The starting design was a 70-residue minibinder directed at the regulatory protein RecX from Stella.

Target sequence: MRAAPARLAGATGGTMDGSVATSSDTGKKRFADLVRLHAQKAKFITREQEIKLLEEGLNRYDMSLADSRNIVRGVADEMAVTLERDVDSAATAILRGFATKRRNKIRKGEFEQAVAFYRLQAENSLSETEIRRRVKMIMENNDWKPKRAGLIVRSRRWYRSIKVD

Starting binder sequence: NGEAERVLRMIEENVRATDLPEEVKEEIIEAAKRAIEALGSRARNLRPEMVRGLLIALFDAEAEAERRRQ

The predicted pose of the binder on its target:
Amino acid sequence: MRAAPARLAGATGGTMDGSVATSSDTGKKRFADLVRLHAQKAKFITREQEIKLLEEGLNRYDMSLADSRNIVRGVADEMAVTLERDVDSAATAILRGFATKRRNKIRKGEFEQAVAFYRLQAENSLSETEIRRRVKMIMENNDWKPKRAGLIVRSRRWYRSIKVD
Amino acid sequence: NGEAERVLRMIEENVRATDLPEEVKEEIIEAAKRAIEALGSRARNLRPEMVRGLLIALFDAEAEAERRRQ
């Protein structure tokens, strides 16, 4: 009697409880190590990098989105690494303060302040062009319009020249 | 198709686990259904393609929901 059950347990990897628990914990630990590798390199995780990490969690590590997100957030907090989504939210709040004062218009100087904030947080992980694109997209998503600038011919060319694609 | 059904189920589970408005959740799920139908049995990498699209859609939807709370 015991020989047959033990053989069946052995066929399923019949070692004691540690193997099964270790396998589950090992998968999450391996994903956390992947996230740490990214965080170690740049101290800033872009939106695209976060999406790519979550994609790996779902596809390669067979984790839920919730678990993957919790690990990304946890590792970022552990290593004092900035997630771009947090910078985007803060930059949006800065621009909203400006837009509220001016009937949803943003002056060029106010735009440049948001860019400077974003640049400081990104720590060389984003090019100047990429940062300006993100700040412009924040304005577009909130229906905030550029205020005309210029001494003689006031125009929005300073804004329109920023490519968002 | 069995893979398409499994991919859709995975999408539904992860979308419903978010705190997005229910209307937005349904829009994402319906868009996923249409995308799976369009790609169907012809897609060799259905799951990875749908996962990428899902994550992009969720990030955009969460940003929009945050903007609307303010």

All structures and changes in binding described here were computed predictions, and none was checked by experiment.

The binder lay against the target mainly through helix 3. Binder V51, L55 and F59 covered a helical patch that included target I51, L54, L58 and L65. Around them, binder R52, D60 and E62 formed salt bridges, and binder R47 formed hydrogen bonds. Binder N14 reached target L65 from helix 1, while binder R67 and Q70 met target N142 and R96, respectively. Each round mutated the best binder so far, called the parent.

## Round 1: R47→K

The binder was changed by R47→K in helix 3, where the arginine had hydrogen-bonded to target N59 and the backbone of target L58. What followed was a large predicted impairment of binding.

The variant could not be placed reliably on the target and was dropped. Lysine keeps the positive charge, so the loss suggested a need for arginine's longer reach or its branched, hydrogen-donating guanidinium group.

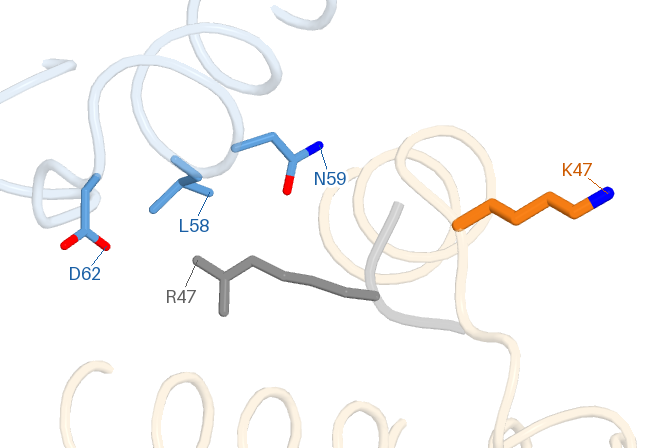
Binder R47→K laid onto the parent's pose near target L58, N59 and D62, with the old side chain gray, the new one orange and target residues blue. Each close-up shows one of several predicted models, with close polar atoms joined by dashes; the description keeps to bonds found in a majority of the models.

## Round 2: A63→E

Binder A63, in helix 3, had no persistent contact with the target. In the A63→E variant, predicted binding was far weaker than in the parent.

No dependable binding mode emerged, and the parent was retained. Another carboxylate near binder D60 and E62 might have been unfavorable in this sequence, but the contacts did not explain the result.

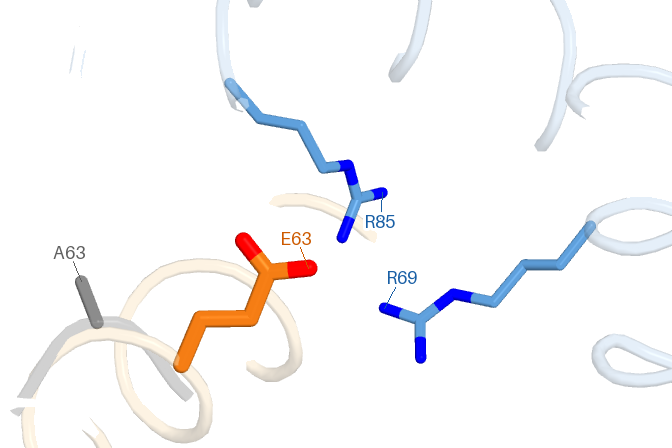
Binder A63→E overlaid on the parent's pose, with target R69 and R85.

## Round 3: N14→E

Binder N14, in helix 1, rested against target L65 and hydrogen-bonded to its backbone. When N14→E was assessed, the binder was predicted to underperform the parent by a wide margin.

Its position on the target became uncertain, and the mutation was discarded. The asparagine amide can donate a hydrogen bond, whereas a charged glutamate cannot. Placing a charge against a leucine may have added to the cost.

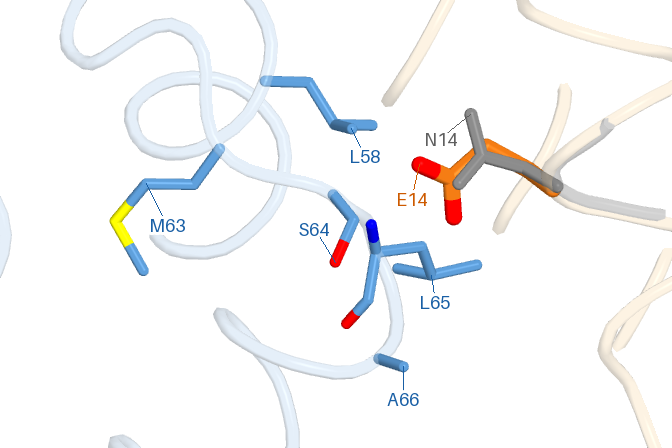
Binder N14→E laid onto the parent's pose beside target L58, M63, S64, L65 and A66.

## Round 4: V51→P

Binder V51, in helix 3, was nestled against target E55, L58 and N59. Carrying V51→P, the binder was expected to attach less firmly.

The proline made no lasting contact, and the binder shifted. Binder E49 now touched target N59, while binder M50 touched target L58 and formed a backbone hydrogen bond to N59. However, binder R47 lost its hydrogen bonds, and binder E62 lost its salt bridge to target R85. Proline lacks a backbone amide hydrogen and may have distorted the helix. Valine was kept.

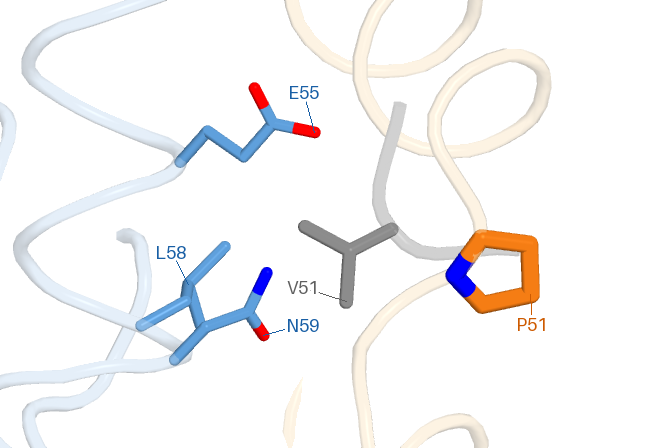
Binder V51→P with target E55, L58 and N59.

## Round 5: V51→Q + R67→Y

V51→Q + R67→Y replaced the helix 3 valine lying against target E55, L58 and N59, and the arginine touching target N142 farther along. The computed reading was a probable large loss in affinity.

The variant had no well-defined placement and was set aside. A polar glutamine may have suited the surface of target L58 poorly, but its effect could not be separated from that of the tyrosine.

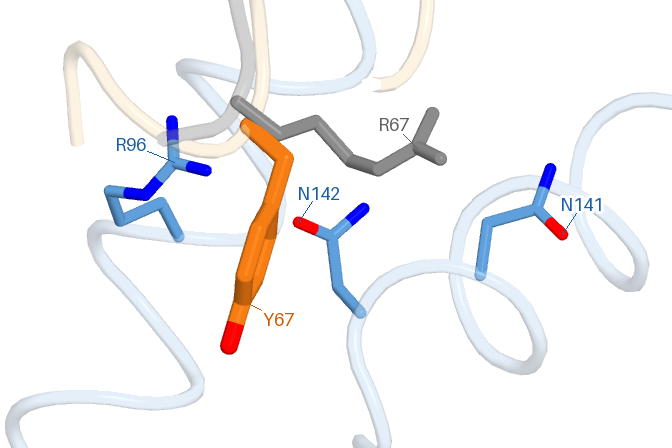
Binder R67→Y overlaid on the parent's pose, with target R96, N141 and N142.

## Round 6: F59→L

The binder was changed by F59→L, removing a helix 3 ring that had contacted target R47, E50, I51, L54 and R85. The predicted consequence was severely impaired binding.

No trustworthy complex was obtained, and phenylalanine stayed. Hydrophobicity alone appeared insufficient here. The smaller leucine probably could not span the target's aliphatic residues and the stems of its charged side chains as the flat ring had.

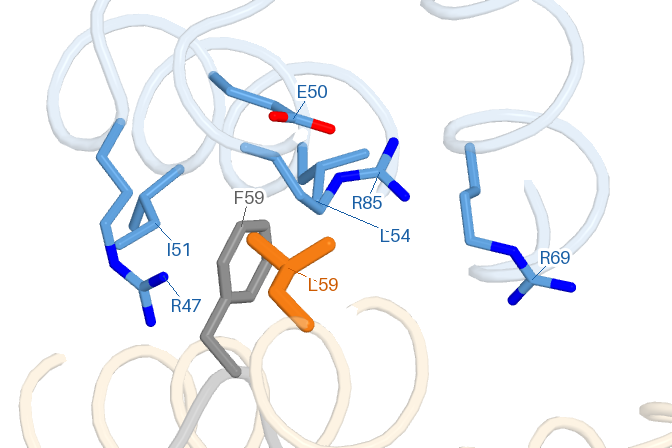
Binder F59→L among target R47, E50, I51, L54, R69 and R85.

## Round 7: L58→I

Binder L58, in helix 3, only grazed target L65 and R69. In the L58→I variant, the modelled association was stronger than in the parent.

Isoleucine made the same marginal contacts, but elsewhere binder R47 gained a salt bridge with target D62. Moving the side-chain branch closer to the backbone may have subtly adjusted how helix 3 sat, making the benefit indirect. This variant became the parent.

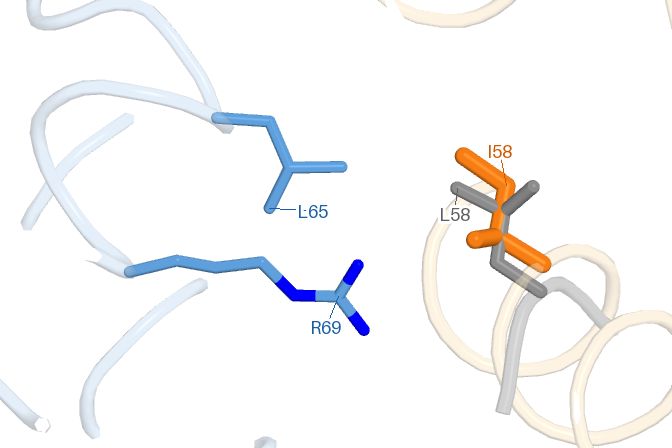
Binder L58→I with target L65 and R69.

## Round 8: R47→T + R52→Y

In the new parent, binder R47 engaged target D62 and the backbone of target L58, while binder R52 lay against target E55 in a salt bridge. On assessment of R47→T + R52→Y, the binder was predicted to fall far short of the parent.

It found no reliable seat on the target, and neither mutation was kept. Removing positive charges opposite acidic target residues was the likely cause, although the share of each mutation was unresolved.

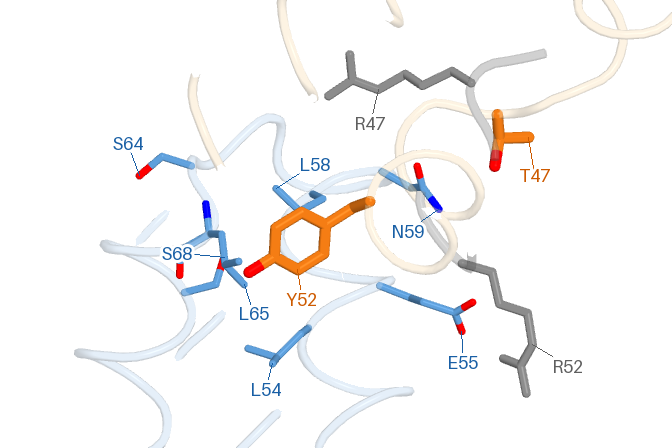
Binder R47→T + R52→Y laid onto the parent's pose, with target L54, E55, L58, N59, S64, L65 and S68.

## Round 9: R52→F

This round altered only binder R52, the helix 3 partner of target E55. Carrying R52→F, the binder was expected to hold the target much less firmly.

The bound arrangement was uncertain, and the parent stood. Phenylalanine offers a packing surface but cannot pair with a carboxylate. Together with the preceding round, this suggested that an aromatic ring was no substitute for the charge at position 52.

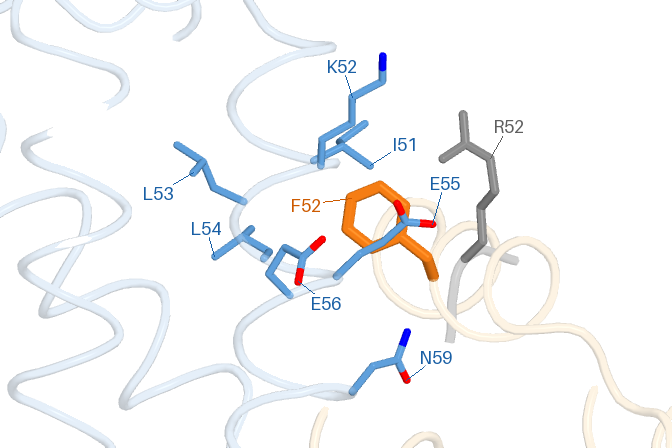
Binder R52→F overlaid on the parent's pose near target I51, K52, L53, L54, E55, E56 and N59.

## Round 10: D19→S

Binder D19 lay in a loop and had no regular partner on the target. The prediction for D19→S was that it probably made no real difference to affinity.

Serine likewise stayed clear of the target. Either small polar residue apparently suited this loop, and the parent kept its aspartate.

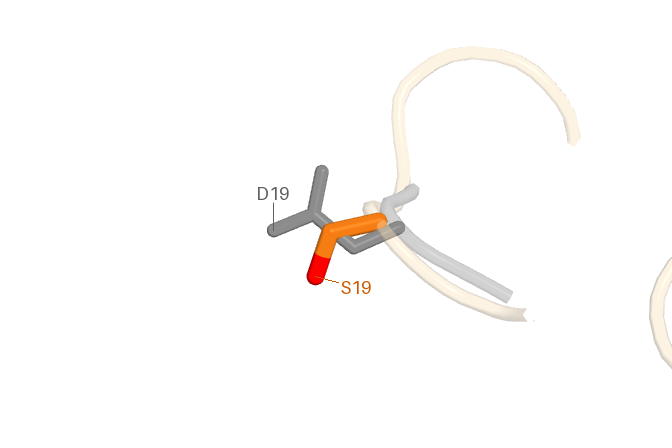
Binder D19→S, with no target residue near enough to be drawn.

## Round 11: E62→L

The binder was changed by E62→L in helix 3, where the glutamate had formed salt bridges with target R69 and R85. A large impairment of predicted binding followed.

The variant could not be positioned with confidence and was not carried forward. Leucine is similar in size but uncharged, so it probably left these neighboring target arginines without a counter-charge from the binder.

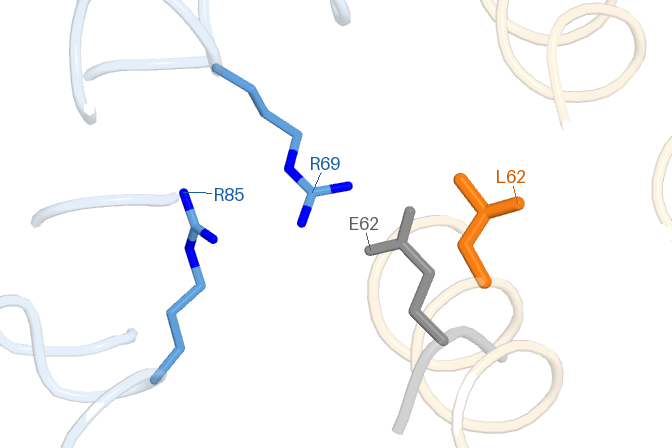
Binder E62→L with target R69 and R85.

## Round 12: A63→E

A63→E was tried again, now in the parent containing I58, where the helix 3 alanine still made no sustained target contact. In this variant, the computed bond with the target was stronger than in the parent.

Binder E63 formed a salt bridge with target R47, which also paired with binder D60, and this added attraction plausibly accounted for the gain. The same mutation had fared far worse in round 2, with L58→I the only difference between the backgrounds. Its value therefore seemed to depend on that change, although the contacts did not show why. The variant became the parent.

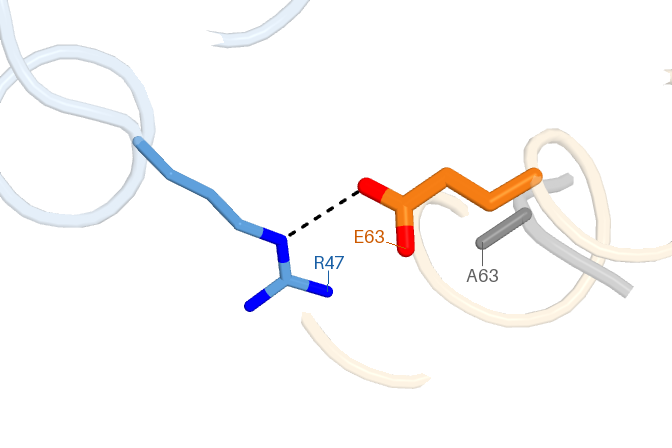
Binder A63→E with target R47.

## Round 13: A43→N + A65→V

Neither binder A43, in a loop, nor binder A65, in helix 3, consistently touched the target. When A43→N + A65→V was assessed, the binder was predicted to outperform the parent.

The new residues also lacked stable target contacts, so the interface offered no direct explanation. Asparagine may have suited the loop's turn, or valine may have improved packing within the binder, but neither was tested alone. Both passed into the next parent.

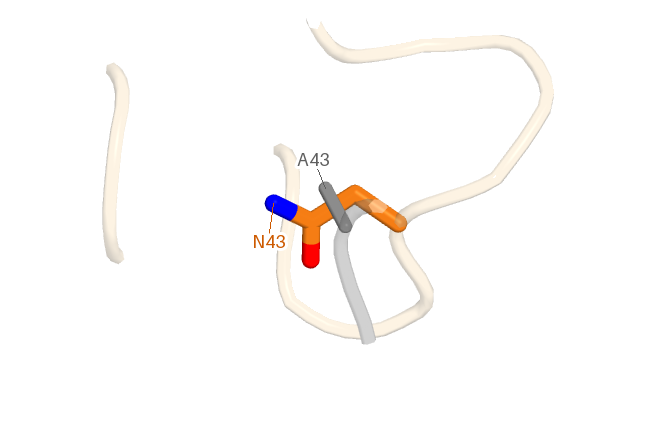
Binder A43→N, with no target residue within drawing range.

## Round 14: E22→Q + E63→A

Binder E22, in helix 2, had no settled target contact, whereas binder E63 paired with target R47. Carrying E22→Q + E63→A, the binder was expected to attach far less firmly.

No convincing placement was found, and both glutamates were retained. Loss of the E63 salt bridge was a plausible cause, consistent with round 12. However, earlier parents had docked with alanine there, and E22→Q may also have contributed.

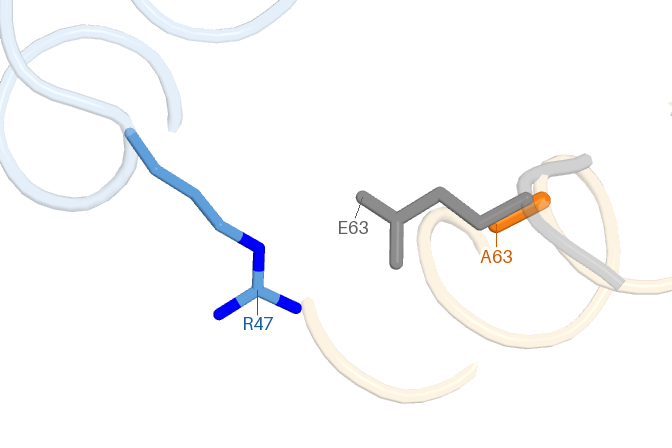
Binder E63→A with target R47.

## Round 15: L46→I + V51→I

In helix 3, binder L46 made no persistent target contact, while binder V51 sat against target E55, L58 and N59. The computed verdict on L46→I + V51→I was a probable loss in affinity.

Binder I51 touched the same residues as the valine, and I46 gained no partner, so the contacts left the decline unexplained. The extra carbon at position 51 may have crowded the interface, or altered branching at position 46 may have disturbed the binder's own packing. The parent was unchanged.

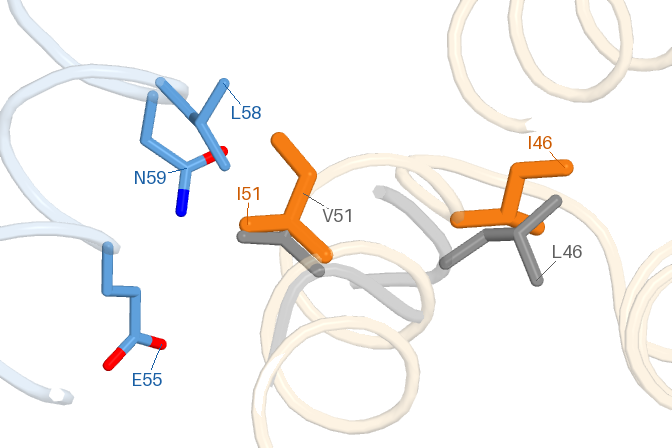
Binder L46→I + V51→I with target E55, L58 and N59.

## Round 16: R47→Y

The binder was changed by R47→Y, replacing the arginine that paired with target D62 and hydrogen-bonded to the backbone of target L58. What followed was a predicted impairment of binding.

Tyrosine made no durable contact with the target and was not adopted. As with lysine, and with threonine in a double mutant, the replacement probably could not reproduce arginine's combination of charge and hydrogen-bond geometry.

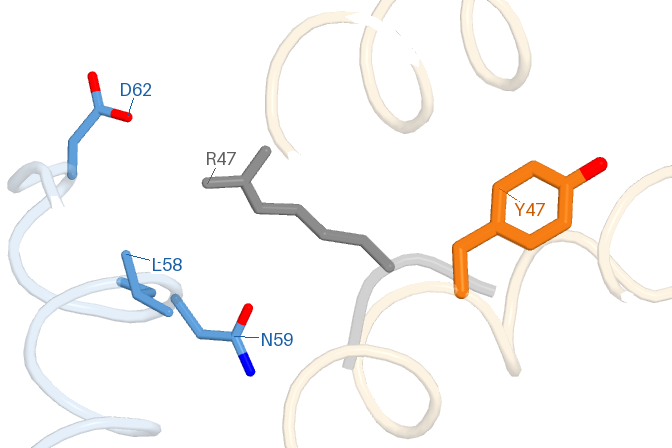
Binder R47→Y with target L58, N59 and D62.

## The final design

The best design was the one from round 13, carrying A43→N + L58→I + A63→E + A65→V. It was predicted to bind far better than the starting design, and its interface was modelled with confidence.

Final binder sequence: NGEAERVLRMIEENVRATDLPEEVKEEIIEAAKRAIEALGSRNRNLRPEMVRGLLIAIFDAEEEVERRRQ

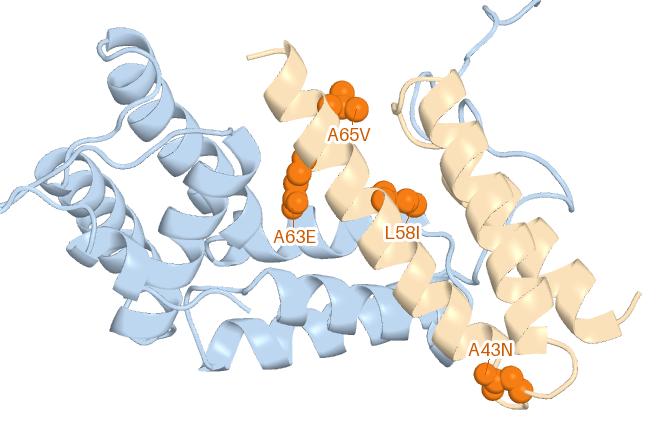
The whole final complex, with the target pale blue, the binder pale orange and side chains that differ from the start shown as orange spheres.

## What the target wanted from a binder

The predictions favored a helix with a nonpolar center, comprising a compact valine at binder position 51, leucine at 55 and an aromatic ring at 59. Binder L55 contacted target I51, L54, E55 and L65, but was never varied, so its importance was inferred from structure alone. The same applied to binder D60 and Q70.

Complementary charges flanked this center. At one end, binder R47 and R52 met target D62 and E55. At the other, binder E62 met target R69 and R85, and binder D60 and E63 met target R47. Glutamate at 63 was favored only once isoleucine occupied binder position 58. Outside this helix, the neutral amide of binder N14 was preferred to a carboxylate against the backbone of target L65. Binder N43 and V65 helped as a pair without directly engaging the target.

The predictions argued against replacing binder R47, even with lysine, removing the charge at 52 or 62, shrinking F59 to leucine, or placing proline at 51. Glutamine and isoleucine at 51 were also disfavored, although each was seen only alongside another mutation.